# Mutations at the interface between a nanobody and KhpA

The target was the RNA-binding protein KhpA, with the sequence: MKELVEYIAKSLADKPEEVVVTEEQEEEGIKISLKVDDVDKGRIIGKQGRIAQAMRSLIRVKAAKAGTKARLEIL

The starting nanobody, numbered sequentially along its chain, was: QVQLVESGGGLVQAGGSLRLSCAASGRNVTIKIMAWFRRAPGKEREFVAAISSSGSSPYYTDSVKGRFTISRDHAKNTVSLQMNSLRPEDTAVYYCAAFYRDIDSGDPSISWGQGTRVTVSA

Predicted structure:
């Protein structure tokens, strides 16, 4: 569900135009990579990692429904 | 820091409609996204719909597109979910969520409501 990750990241970022989300196939599942401007990196993770944890949970549930695994990498 | 109160859940027959509402309150915050999630019995919480203040475009999970409409009243800090053509598989506890930033620190966070129950009978 890279589109949902993109939607959230662009809405939270100070520089939404710098948000890039990519999806790659891996042997064990799908890797979703989120790249943001340096000014936004801590903001996308959120205090105590709560935003990143929420996004990882959404991806995990979506992947499980599709019968696969997924992980989120924040670059 | 943001408190969310859901309302509007209940029992409805398949094909019927319900409207959920969520009121957000909090001081010194800017709410960026308001969203609805749901949890069916024995399952994990899944995304349903979201609306943002910055993009004005709503976003829906595929299973609800064309049936559910999310709307936001910025003046009242409320979000609503109009649910039409309800199906038994829509039965769940529906949770409101807010993605927000603290005005003073700029730190983003998320808050969850306690949920409102929706039951759709066959």

All structures and effects on binding were computed, not measured, and reflect how a structure prediction judged each interface.

## The CDR side chains around target Tyr7, Leu12 and Arg50

The first variant, Y59I, was predicted to bind worse than the starting design. In the binder's CDR2, Tyr59 had rested against Glu3, Leu4 and Tyr7 of a target helix, and with isoleucine the complex could not be modelled reliably. A shorter, branched side chain may cover this surface less well than a ring.

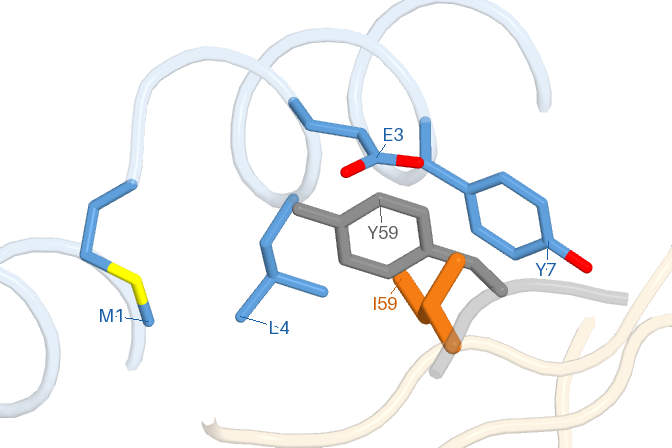
Y59I beside target Met1, Glu3, Leu4 and Tyr7, with the old side chain in gray, the new one in orange and the target's residues in blue. Only one of the repeated predictions is pictured each time, with dashes for its possible hydrogen bonds; some don't hold up in repeat predictions, and the text doesn't count them.

With Y59F+F99E, predicted affinity fell sharply. The binder lost the hydroxyl of Tyr59 and the ring of Phe99 in CDR3, which had lain against target Ile8, Leu12 and Ile51. No dependable binding geometry emerged. Placing a carboxylate among hydrophobic residues seemed the likelier cost, although the two mutations were not separated.

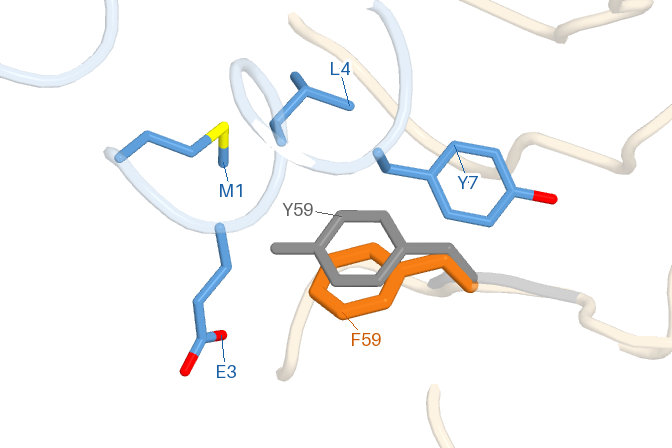
Y59F, overlaid on the earlier design's pose, with target Met1, Glu3, Leu4 and Tyr7.

I33W+R101H came out behind the starting design in the prediction. The binder's Ile33, in CDR1, had fitted against target Tyr7, Ile8 and Ser11. Its Arg101, in CDR3, had made a hydrogen bond to the target's Leu12 backbone and a salt bridge with Asp14, while lying near the similarly charged Arg43. Tryptophan might crowd the helix, and histidine is shorter than arginine and mostly neutral, but the variant's placement was too uncertain to show which mattered.

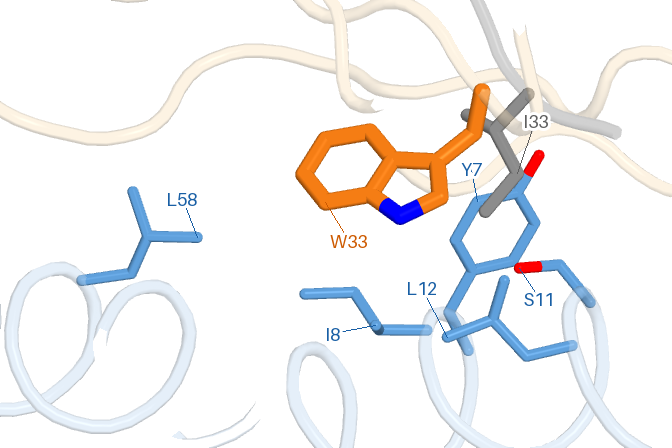
I33W with target Tyr7, Ile8, Ser11, Leu12 and Leu58.

P58I+Y59I+F99L was predicted to bind worse. Binder Pro58 had only grazed target Tyr7, whereas the other two mutations took aromatic rings out of the interface. The new contacts could not be established, and since Y59I had been unfavorable alone, the result said little about its companions.

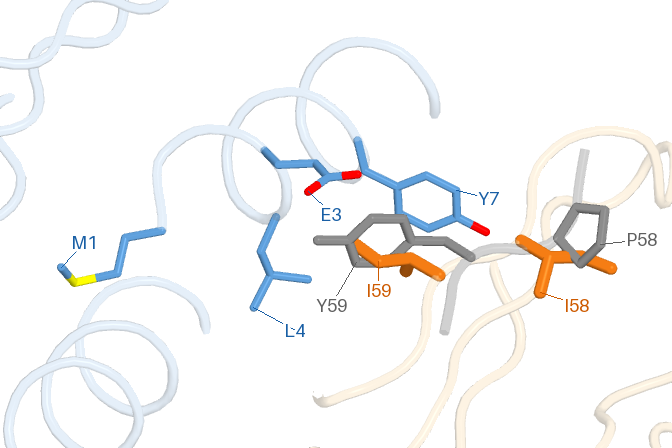
Y59I and P58I with target Met1, Glu3, Leu4 and Tyr7.

For R101N+I110W, predicted affinity fell a long way. Asparagine could not keep the binder's salt bridge to target Asp14, and tryptophan added bulk where Ile110 of CDR3 had leaned on target Arg50. Either might have contributed, and the prediction offered no trustworthy arrangement to inspect.

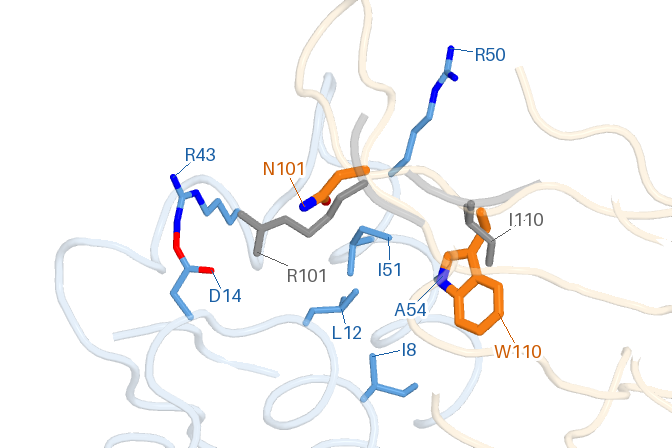
R101N+I110W, overlaid on the earlier design's pose, with target Ile8, Leu12, Asp14, Arg43, Arg50, Ile51 and Ala54.

K32Q+S54H+I110Q came out far behind in the prediction. Binder Lys32 had touched target Leu12, binder Ser54 had no consistent partner, and binder Ile110 had met target Arg50. Glutamine may replace such packing poorly, but with three mutations and an unresolved complex the loss could not be assigned.

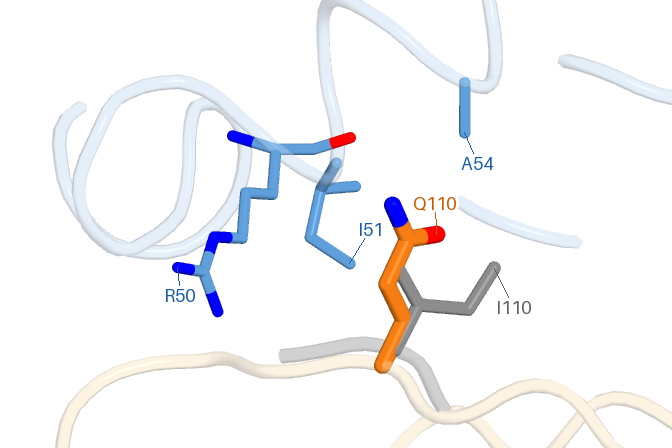
I110Q, overlaid on the earlier design's pose, with target Arg50, Ile51 and Ala54.

The single mutation I33Y was predicted to bind much worse. The binder's fit against target Tyr7, Ile8 and Ser11 gave way to an uncertain placement. Together with the tryptophan variant, this suggested that position 33 had room for a compact aliphatic group but not for a large ring.

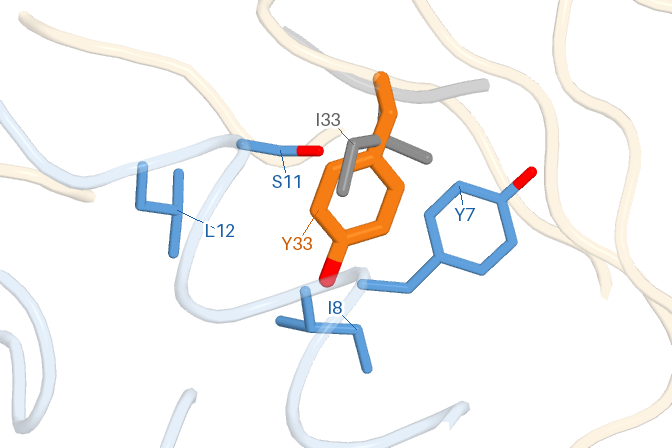
I33Y with target Tyr7, Ile8, Ser11 and Leu12.

## CDR2, CDR3 and the target's basic stretch

S57I+I110E made predicted affinity fall steeply. Binder Ser57 had formed a backbone hydrogen bond to target Tyr7, and binder Ile110 had packed against target Arg50. Glutamate could in principle pair with that arginine, but no reliable complex was obtained. Every replacement of Ile110 accompanied a large loss, which hinted that its aliphatic shape mattered, though it was never changed alone.

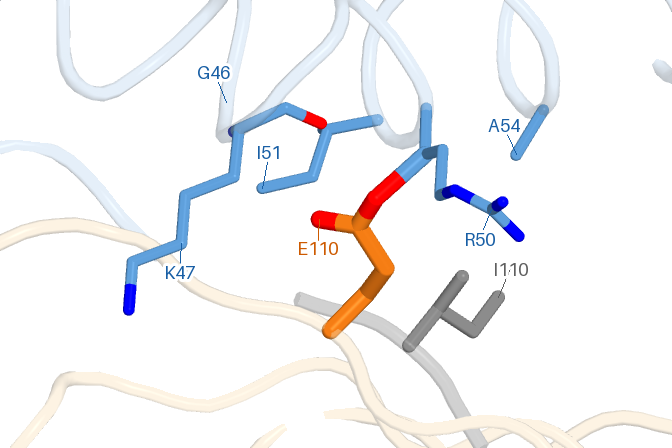
I110E with target Gly46, Lys47, Arg50, Ile51 and Ala54.

S57M+S105T+P108D made predicted affinity rise steeply, and it replaced the starting design as the running best. In the binder, Met57 kept the backbone hydrogen bond to target Tyr7, and Thr105, like the serine before it, had no lasting contact. Pro108 had lain against target Arg43, Gly46 and Ile51. Asp108 retained the packing with Arg43 and a hydrogen bond between its own backbone and that of target Lys47. Elsewhere, binder Ile33 gained contact with target Leu12.

Removing proline may have let CDR3 settle differently, and an acidic residue is compatible with these basic neighbors. The contacts did not fully explain so large a gain, however, and none of the mutations was tested alone.

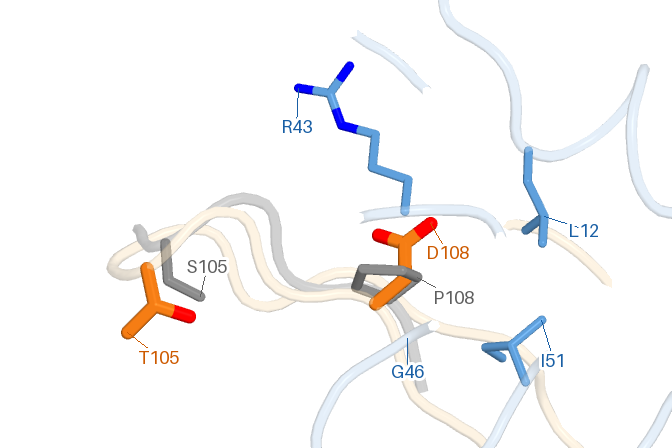
P108D and S105T with target Leu12, Arg43, Gly46 and Ile51.

## CDR1 and CDR2 around target Ser11

On the new running best, I33Y came out far behind in the prediction. Binder Ile33 had by then been nestled against target Ile8, Ser11 and Leu12, and tyrosine again left the complex poorly defined. The same result in two backgrounds strengthened the inference that space here was limited.

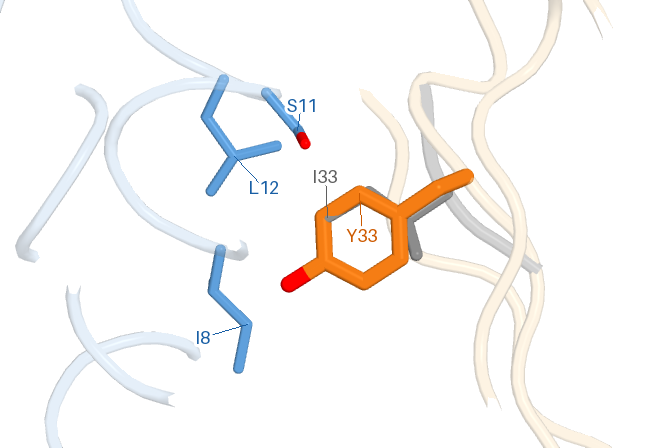
I33Y, overlaid on the earlier design's pose, with target Ile8, Ser11 and Leu12.

S52N+M57S was predicted to bind better and became the running best. Binder Ser52 had offered only a backbone hydrogen bond to target Tyr7. Asn52 preserved it and added hydrogen bonds and packing with target Tyr7 and Ser11, whose hydroxyls suit an amide that can both donate and accept. Binder position 57 returned to serine with its backbone bond intact. The new contacts pointed to Asn52 as the source of the gain, although the reversion could have contributed.

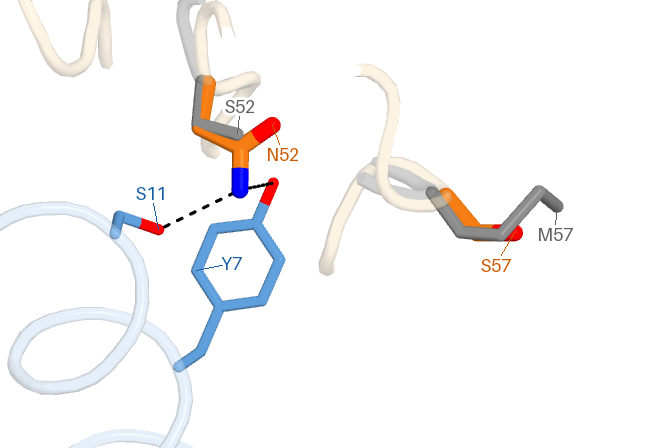
S52N+M57S with target Tyr7 and Ser11.

## CDR3 beside target Lys47 and Arg50

Predicted affinity rose with S109D, which was carried forward. Binder Ser109 had merely brushed target Lys47, Arg50 and Ile51, whereas Asp109 packed against Lys47 and formed a salt bridge with Arg50. Because the mutation came alone, the gain belonged to it. It probably reflected a complementary charge added while the binder's neighboring Ile110 stayed in place.

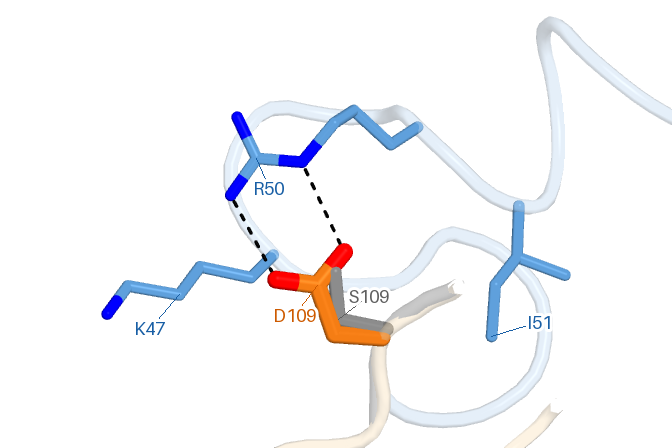
S109D with target Lys47, Arg50 and Ile51.

## CDR2 near target Tyr7 and CDR3 near target Arg43

S56G left predicted affinity about the same and was not kept. Binder Ser56 had made only a glancing contact with target Tyr7, and glycine made no steady one, so there was apparently little to lose.

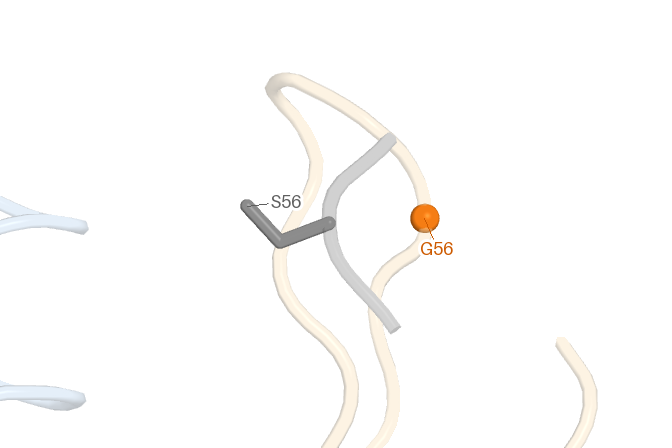
S56G, with the old binder overlaid on the new pose and no target residue near enough to be drawn.

I51M came out level with the running best in the prediction. At this CDR2 position of the binder, isoleucine and methionine alike scarcely reached target Tyr7, and isoleucine was retained.

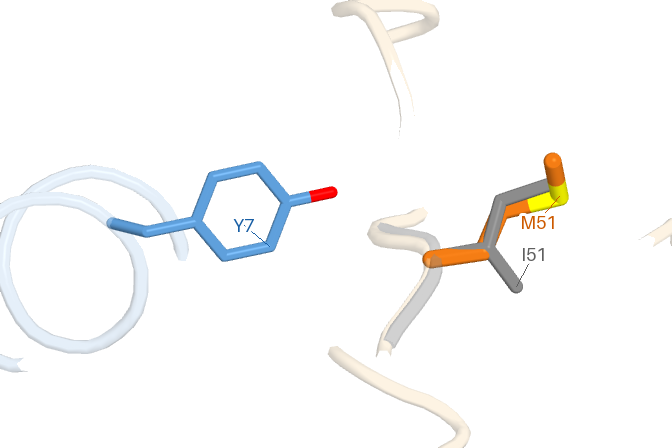
I51M with target Tyr7.

S56D+R101S was predicted to bind about as well as the running best, which stayed unchanged. Binder Asp56 found no stable partner. Ser101 gave up the salt bridge with target Asp14 and the hydrogen bond to the Leu12 backbone, and hardly met target Arg43. Binder Lys32 took over that hydrogen bond, while bringing its own positive charge near Arg43. Binder Ala50 also gained contact with target Tyr7, and binder Phe99 lost contact with target Ile8. These shifts may have offset one another, making Arg101 more replaceable than its contacts implied.

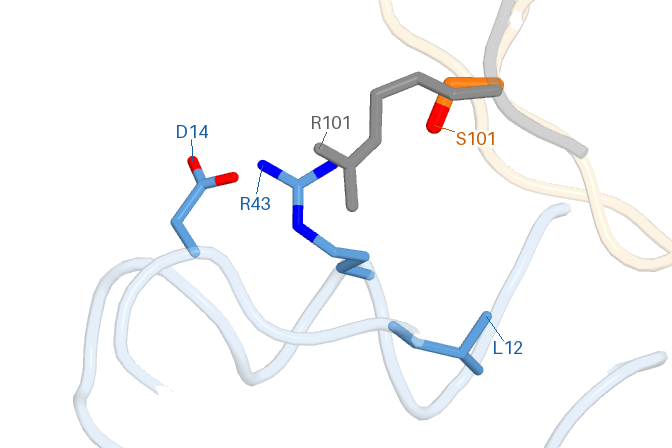
R101S with target Leu12, Asp14 and Arg43.

With D108L, predicted affinity was essentially unchanged, and aspartate stayed. Binder Leu108 kept the backbone bond with target Lys47 and packed against target Leu12, Arg43 and Ile44, while binder Arg101 lost its hydrogen bond to Leu12. Negative charge was therefore not required at position 108. If this position drove the earlier gain, the removal of proline would fit both results.

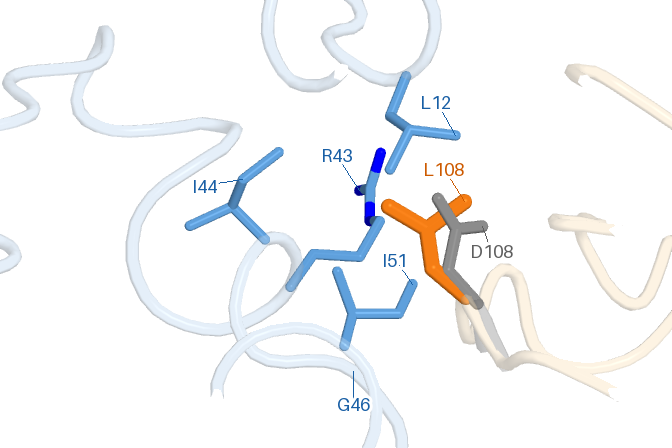
D108L with target Leu12, Arg43, Ile44, Gly46 and Ile51.

## The interface as a whole

The best design overall carried S52N+S105T+P108D+S109D. It was predicted to bind far better than the starting nanobody, and its interface was modelled with confidence.

Its sequence was: QVQLVESGGGLVQAGGSLRLSCAASGRNVTIKIMAWFRRAPGKEREFVAAINSSGSSPYYTDSVKGRFTISRDHAKNTVSLQMNSLRPEDTAVYYCAAFYRDIDTGDDDISWGQGTRVTVSA

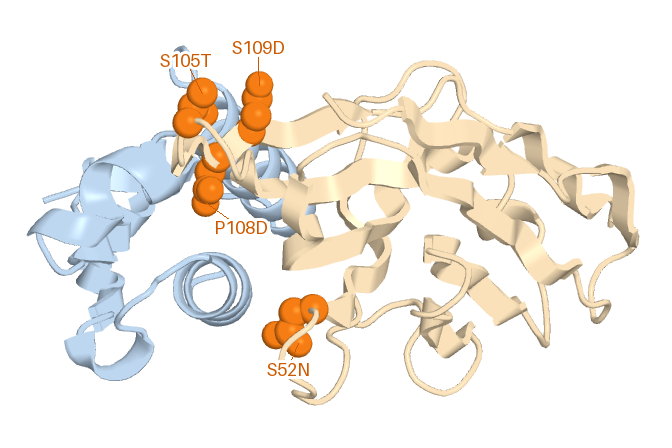
The whole final complex, with the target in pale blue, the binder in pale orange and the side chains that differ from the start as orange spheres.

Against the target helix running from Glu3 to Leu12, the predictions favored a compact hydrophobic residue at binder position 33, tyrosine at 59 and probably phenylalanine at 99. They also appeared to favor asparagine at 52, where it could hydrogen-bond to target Tyr7 and Ser11. The binder's framework supplied further contacts that were never varied: Phe37 and Phe47 lay against target Leu58 and Leu4, and Glu44 and Glu46 paired with target Arg60 and Lys65.

Along the target's basic stretch, the predictions favored aspartate at binder position 109, opposite target Arg50, and accepted either aspartate or leucine at 108 with the backbone bond to target Lys47 preserved. Binder positions 51 and 56 tolerated the mutations tried, as did 101 in one combination. The clearest changes to avoid were a large aromatic ring at 33 and isoleucine at 59. On the weaker evidence of combined mutations, the predictions also disfavored a negative charge at 99 and a bulky, polar or acidic replacement for Ile110.